The binder covered a surface of a nucleotidyl transferase domain-containing protein made up of several loops, the end of a strand and a helix near the C-terminus. All structures and binding effects described here were computed, and none was measured.

Target sequence: MKIIVLMGGDNLDIKGERYPLYMTEFNEELILERQIRSLQRLEPSQILFCVRAADIRKFNVDDVISQSAENAICVEVAGPTAGSVCTALLAAEHVDKQEEVVLVAADELIDADFATLVKGFRDAGQDAGVVSFRSVHPRYSFALLDENGAVREVAEKRPVSKHALASFYYFRSGHEFVQCAQSVVRKDRKINNAFYLSQTVNEMILRHGTVGIQFIENDKFHPLKTEMQLAQYINQLQEHREAWLH

Starting binder: SEEERKEELEEFFEEYYKQEKKDLINWYKNEEKADDDDDDFDDDDDDDDDDDDDDDDDLIEELRELFGEEFVENFEEIMEEKFEAMFKFYFDN

Computed backbone of the complex, before any changes:
Amino acid sequence: MKIIVLMGGDNLDIKGERYPLYMTEFNEELILERQIRSLQRLEPSQILFCVRAADIRKFNVDDVISQSAENAICVEVAGPTAGSVCTALLAAEHVDKQEEVVLVAADELIDADFATLVKGFRDAGQDAGVVSFRSVHPRYSFALLDENGAVREVAEKRPVSKHALASFYYFRSGHEFVQCAQSVVRKDRKINNAFYLSQTVNEMILRHGTVGIQFIENDKFHPLKTEMQLAQYINQLQEHREAWLH
Amino acid sequence: SEEERKEELEEFFEEYYKQEKKDLINWYKNEEKADDDDDDFDDDDDDDDDDDDDDDDDLIEELRELFGEEFVENFEEIMEEKFEAMFKFYFDN
Repeated sequence: MKIIVLMGGDNLDIKGERYPLYMTEFNEELILERQIRSLQRLEPSQILFCVRAADIRKFNVDDVISQSAENAICVEVAGPTAGSVCTALLAAEHVDKQEEVVLVAADELIDADFATLVKGFRDAGQDAGVVSFRSVHPRYSFALLDENGAVREVAEKRPVSKHALASFYYFRSGHEFVQCAQSVVRKDRKINNAFYLSQTVNEMILRHGTVGIQFIENDKFHPLKTEMQLAQYINQLQEHREAWLH
Repeated sequence: SEEERKEELEEFFEEYYKQEKKDLINWYKNEEKADDDDDDFDDDDDDDDDDDDDDDDDLIEELRELFGEEFVENFEEIMEEKFEAMFKFYFDN
């Protein structure tokens, strides 16, 4: 299995001296290091980090990654891309084979056992898999399910359901992921002038692939894009730790 | 104390809920501008006199105006689910 980590998203500059929010320290550990440790439970052969060149130069994100994971590869993102599909395709040479691939974002945290999620998709024989939490916020993508609970369609930024998608995409074949991603770009499947990973799921469905869905509770999904969201995440981590210690 | 922690969590959720409403309103206003981006427009600001210290009732009414009643009902349901999840170890014994 290989993992692509998208390190993108706008950094909130609250006071002009802050690292990206995933570089925040909690309990003597960076949030990014915690996320890397969770990803290692999938036993990936490689973890490919798509890192903005500016973040490498300003914050040495590549050094932190290399110190945290021996199986890490940094794929430099030289400038703005036309969206998450295009950013992920920068790692295509590493995943374009008959090997499982998982895609995640560093700025949206999922407090779930990734091995359990992937096992669910594997055991069901799914060609792709998505993770859902309950939301109606139009910033997300949304799954429409068929009567058997399989994903029929994904709508980007349109809350056609309460099944909002976390930034976790499983593909049984990295080659099929690359084909779906290239089809999104080739067909000009843009939303708000960008190519979103959610649309690779629609391409898989069009290729007659099956797409499964795993549900997580709302307190397991943590967007990490604002200081308030970071504070909420840290507070929840502290709550679970103190309850466990008493 | 456990009571102090409960009060801190309630205050935190109240601020979270308020910020989610403000974030939705800001998202809607920015997204409407993005849909018109090809026009090189000089927006006259829709100069609304919204106070930054609007209470929850004012924010909900603005959400209802922008997104409609069904959206607000679904949003409120989701927020209630999140509130219950945040406090379940204090309330579900």

The binder's helix 1 ran from the target helix bearing M228, Q232 and E239 to the loop bearing H137, P138 and R139. Its helix 4 lay across target R134, S135, V136, K162 and D219. Residues numbered above 100 always belong to the target. Each mutant was built on, and compared with, the best design up to that point, called the working design.

## Mutant 1

With D23M, L24M and N74W, the predicted hold on the target was far looser, and no reliable pose emerged. Binder D23 had hydrogen-bonded to target H137 and formed a salt bridge with R139, L24 had rested on H137, and N74 had hydrogen-bonded to K162. Trading polar partners for hydrophobic side chains plausibly hurt, though no single edit could be blamed.

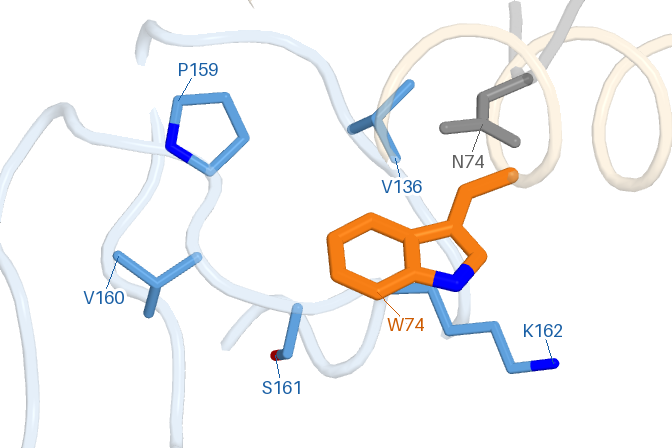
N74W near target V136, P159 and K162, with the old side chain gray, the new one orange and target residues blue. Throughout, dashed lines are the polar contacts of just the one model drawn; some don't hold up in repeat predictions, and the text doesn't count them.

## Mutant 2

With N74D and F89S in place, the target was predicted to be better engaged. On helix 4, D74 turned the hydrogen bond with target K162 into a salt bridge, a natural fit between carboxylate and lysine. F89 had made no lasting contact, while S89 grazed D219 and H240. The charge pair was the likelier explanation, but the edits were not separated. Both entered the working design.

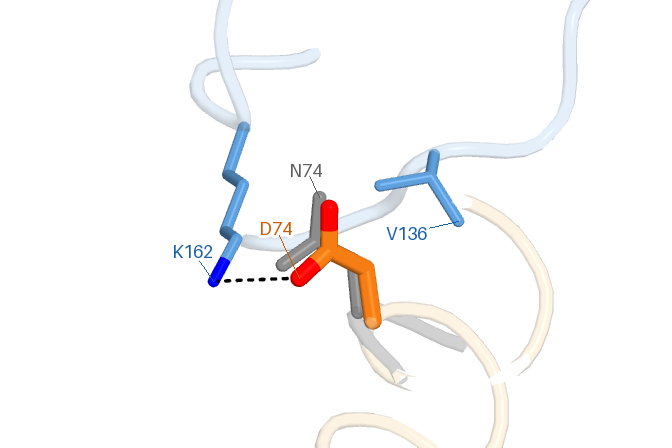
N74D beside target V136 and K162.

## Mutant 3

For D40N, F41H and A85H, estimated affinity was close to that of the working design, and the edits were not kept. Binder positions 40 and 41 were essentially off the interface. A85 had lain against target D219, and the larger H85 also reached E217 and hydrogen-bonded to N218. The added contacts brought no evident net gain.

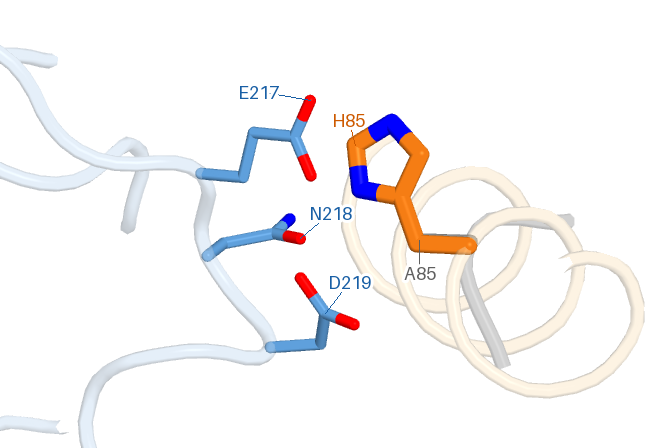
A85H beside target E217, N218 and D219.

## Mutant 4

Y16R and L24A were predicted to make a poorer binder. R16 still lay against target Q232, while A24 kept H137 and P138 and added a backbone hydrogen bond to H137. Binder W27 lost H137 but reached K157, and F67 and D74 gained contacts with P138 and V136. These shifts did not clearly explain the decline, although giving up an aromatic ring and a leucine may have thinned the packing.

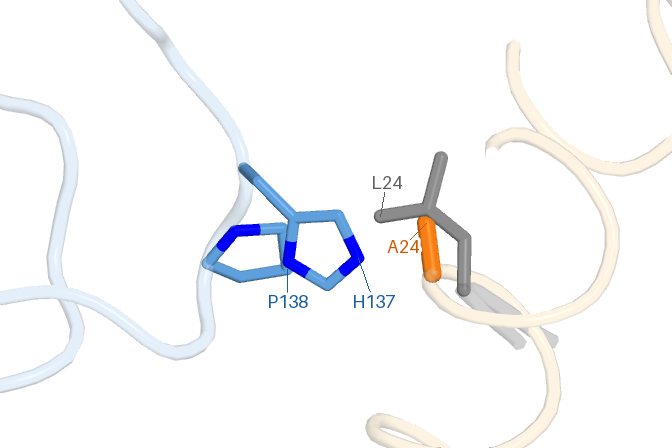
L24A beside target H137 and P138.

## Mutant 5

With F71Y, F75L and I78A, predicted binding fell steeply, leaving no trustworthy pose. All three positions on helix 4 had faced target V136: F71 packed against it, F75 brushed it, and I78 covered it along with R134 and S135. Shrinking two side chains and adding a hydroxyl to the third may have spoiled this hydrophobic cluster.

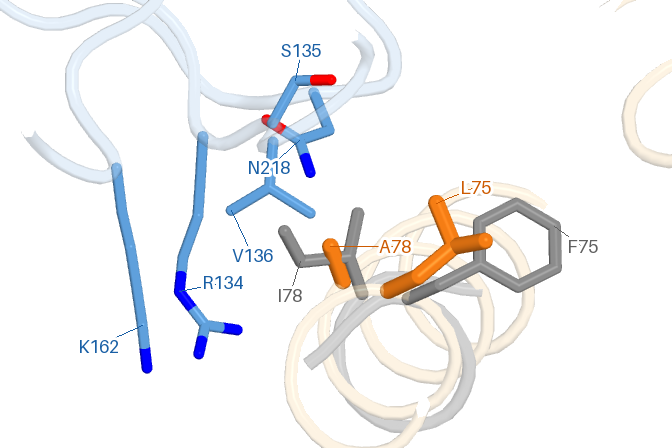
I78A and F75L near target R134, S135 and V136.

## Mutant 6

L9H, D23K and E77F gave a far looser predicted hold, and the binder could not be placed with confidence. L9 had only skimmed target E239, but D23 and E77 had formed salt bridges with R139 and K162. Lysine would bring a like charge toward R139, and phenylalanine could not pair with K162, so lost charge complementarity was a reasonable inference.

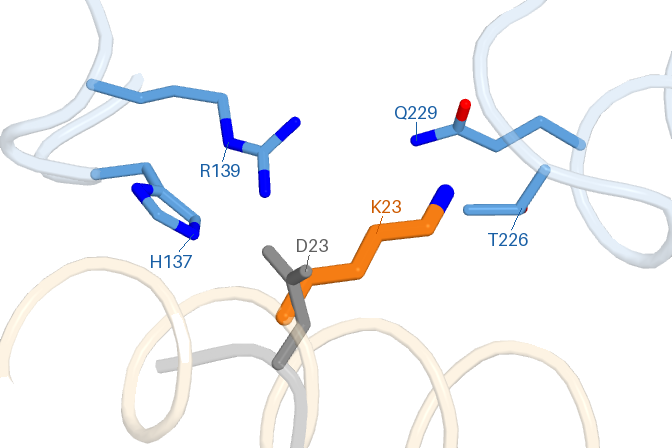
D23K, overlaid on the earlier pose, near target H137 and R139.

## Mutant 7

With E15K, E20A and F41T, modelled engagement was worse than for the working design, and the pose shifted. On helix 1, E15 had packed against target M228 and E20 had grazed H137, whereas neither replacement kept a steady contact. Position 41 stayed off the interface. The helix 1 edits were therefore the more natural suspects.

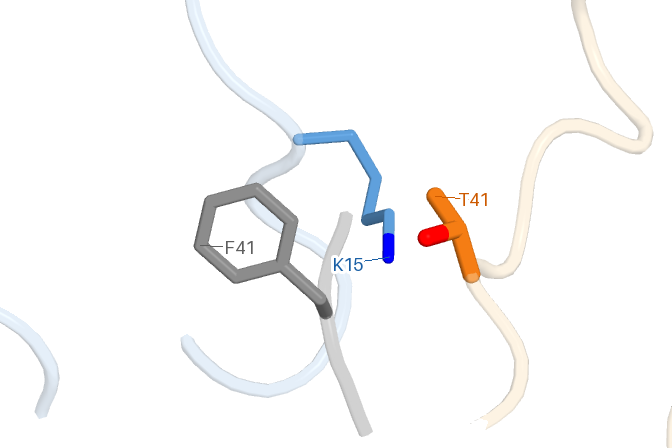
F41T near the target's K15, with the old binder overlaid on the new pose.

## Mutant 8

The affinity of the E15D, E77D and Y90T mutant was estimated to be about level with the working design's, so it was set aside. The shorter aspartates lost target M228 and the K162 salt bridge, respectively, and T90 only brushed E239, where the tyrosine had packed. These contacts thus looked dispensable, perhaps partly because binder D74 was available to pair with K162.

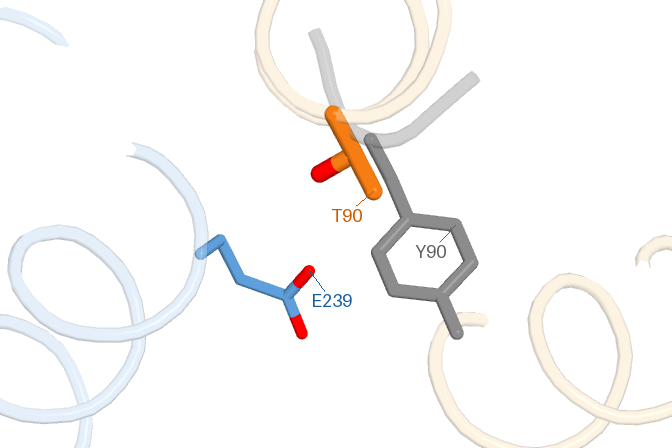
Y90T beside target E239.

## Mutant 9

F12Y and F41Q were predicted to leave binding essentially unchanged, and neither was kept. Binder F12 had lain across target M228, A231 and Q232. Y12 retained only Q232 but hydrogen-bonded to its backbone, possibly trading packing for a polar contact of similar worth. Position 41 again made no steady contact.

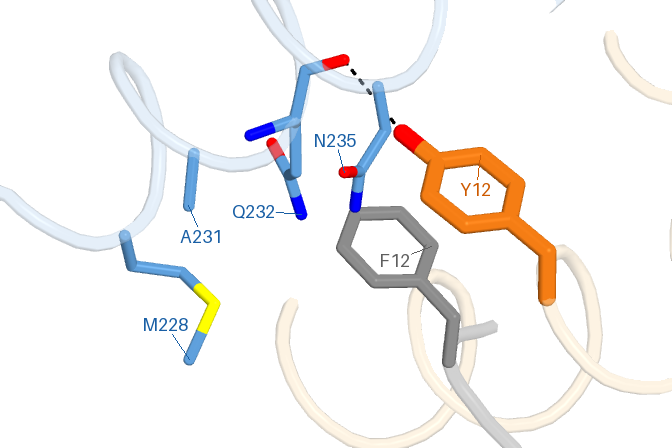
F12Y near target M228, A231, Q232 and N235.

## Mutant 10

With L9F, L24T and I78V, predicted binding stayed level, and the working design was retained. F9 lost a marginal contact with target E239, T24 kept P138 but lost H137, and V78 kept S135 but lost R134 and V136. New contacts may have compensated: binder F67 met P138, K82 met D219, and E77 formed a salt bridge with R134.

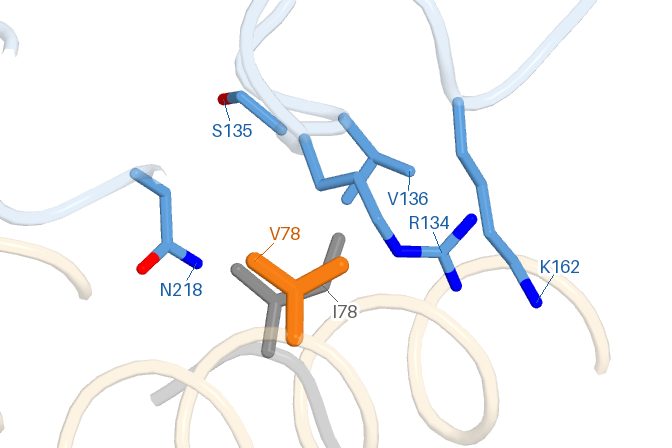
I78V near target R134, S135 and V136.

## Mutant 11

With Q19E, D48L and K88R, the predicted hold was firmer, and the pose shifted. E19 lay against target M228 as the glutamine had, and position 48 remained off the interface. K88 had lacked a steady partner, but R88 formed a salt bridge with E217, and neighboring binder S89 gained a hydrogen bond to K220. Arginine's long reach and broad charged group may have suited this acidic loop, though its share was not isolated. All three edits were carried forward.

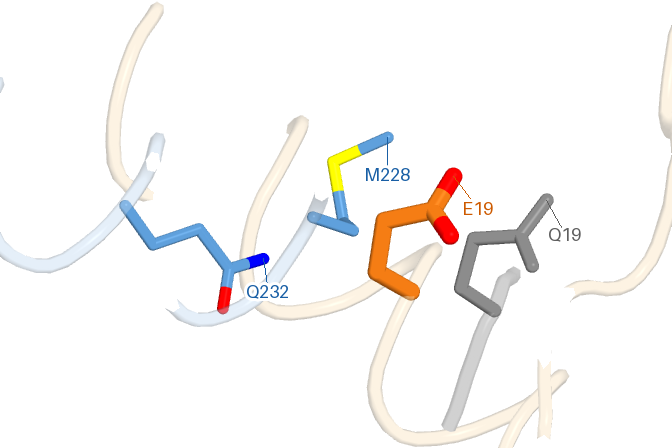
Q19E near target M228 and Q232.

## Mutant 12

With R5A, E19M and E31R, predicted engagement was far worse, and no dependable pose was found. Binder R5 had only grazed target A243, E19 had rested on M228, and E31 had hydrogen-bonded to N192. Reversing the charge at 31 could have broken that bond near the end of helix 1, but the other edits might also have mattered.

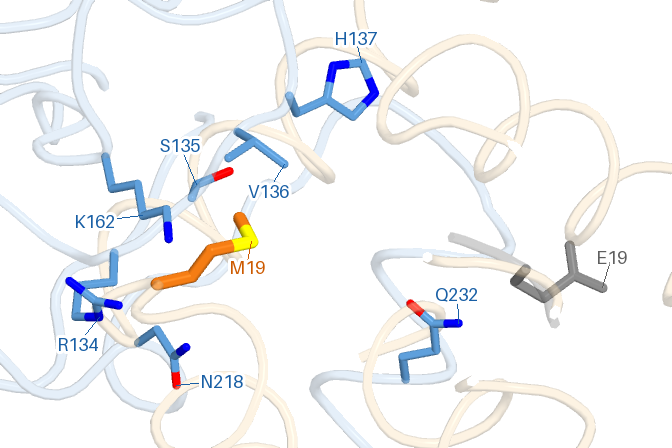
E19M, overlaid on the earlier pose, with target residues including H137 and Q232.

## Mutant 13

For L24I, I78V and K82Y, estimated affinity was higher than that of the working design. I24 reached target P138 as well as H137, and V78 added K162 to R134 and S135. Y82 still packed against N218 and D219, but exchanged the lysine's hydrogen bond to the N218 backbone for one to Q236. Its ring and hydroxyl could thus link a target loop with the target helix.

Elsewhere, binder R5 gained a salt bridge with E242 and W27 reached K157, while E81 lost its packing on R134 and E8 came near the like-charged E239. Credit could not be divided, and all three edits joined the working design.

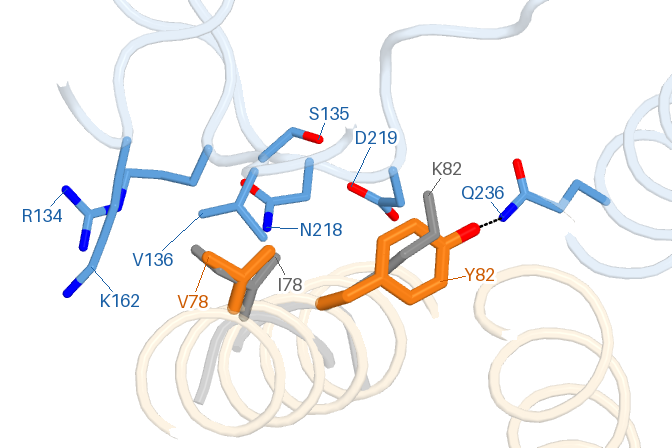
I78V and K82Y near target R134, S135, N218, D219 and Q236.

## Mutant 14

E20P, E31Y and Y82R were predicted to make a far poorer binder, with no credible pose. The edits replaced binder side chains that had hydrogen-bonded to target N192 (E31) and Q236 (Y82). E20 had scarcely met H137, but proline lacks a backbone hydrogen-bond donor and could have distorted helix 1. Any of the three might have been responsible.

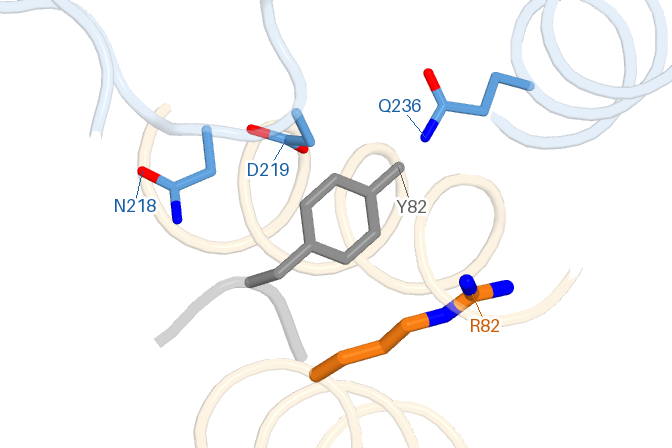
Y82R, overlaid on the earlier pose, near target N218, D219 and Q236.

## Mutant 15

With D37E, F71Y and A85S, predicted binding dropped sharply, and the pose became uncertain. D37 sat in a binder loop without steady target contact, F71 had packed against target V136, and A85 against E217 and D219. F71Y had also featured in mutant 5, suggesting that a hydroxyl was unwelcome beside V136, although it was never tested alone.

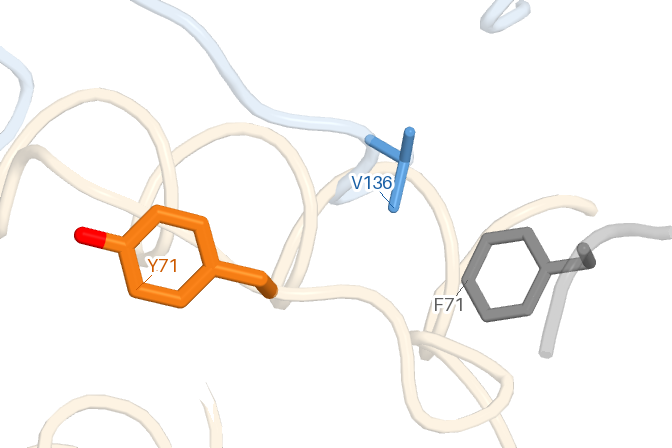
F71Y, overlaid on the earlier pose, beside target V136.

## Mutant 16

F13L, E19F and I24L left the predicted hold far looser, without a reliable pose. F13 had made no steady target contact, E19 had lain on target M228, and I24 on H137 and P138. Earlier working designs had carried L24, so suspicion fell more on the bulky ring at 19, or on a role for F13 within the binder's fold.

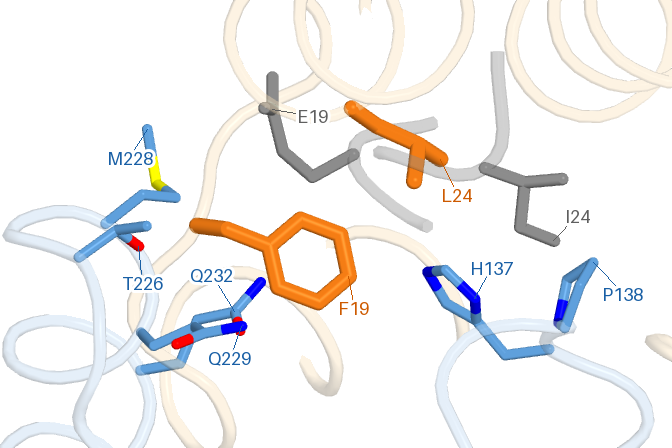
E19F and I24L, overlaid on the earlier pose, near target H137, P138 and M228.

## Mutant 17

With E31T, F75M and V78Y, the target was predicted to be engaged far less well. The shorter T31 lost the hydrogen bond to target N192, M75 kept V136, and Y78 exchanged K162 for V136. Helix 1 contacts also rearranged: F12 and Y16 gained M228, while F12 lost N235 and R5 lost its salt bridge with E242. The missing polar contacts, or crowding by Y78, could have contributed.

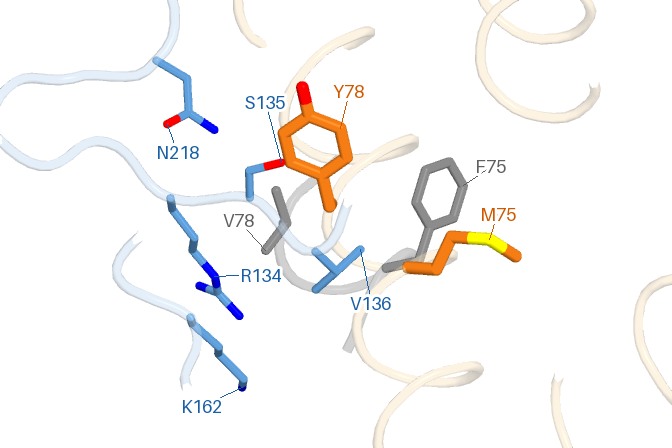
V78Y and F75M near target R134, S135, V136 and K162.

## What the target wanted

The best design was mutant 13, carrying Q19E, L24I, D48L, N74D, I78V, K82Y, K88R and F89S. Its modelled interface was confident, and its predicted binding was far better than the starting design's.

Final binder: SEEERKEELEEFFEEYYKEEKKDIINWYKNEEKADDDDDDFDDDDDDLDDDDDDDDDDLIEELRELFGEEFVEDFEEVMEEYFEAMFRSYFDN

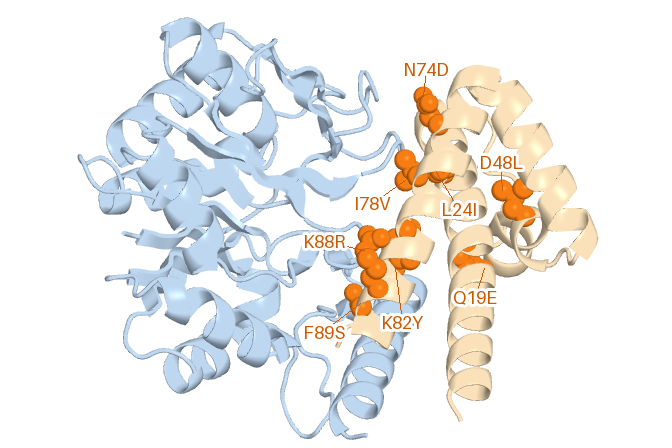
The final complex, with the target pale blue, the binder pale orange and side chains that differ from the start as orange spheres.

The predictions favored hydrophobic cover over target V136, H137 and P138, supplied by binder I24, W27, F67, F71 and F75, with a modest branched side chain at 78. Around it they favored complementary charges: D23 against R139, D74 against K162, and R88 against E217. Hydrogen bonds ran from E31 to N192, Y82 to Q236, and S89 to D219 and K220, while aromatic residues at 12 and 16 covered Q232. Positions 15, 41, 77 and 90 tolerated some substitution.

Because edits always came in groups, the warnings remained inferences. The predictions argued against replacing D23 or E31, adding a hydroxyl at 71, putting a hydrophobic side chain at 19, or making position 78 very small or very bulky.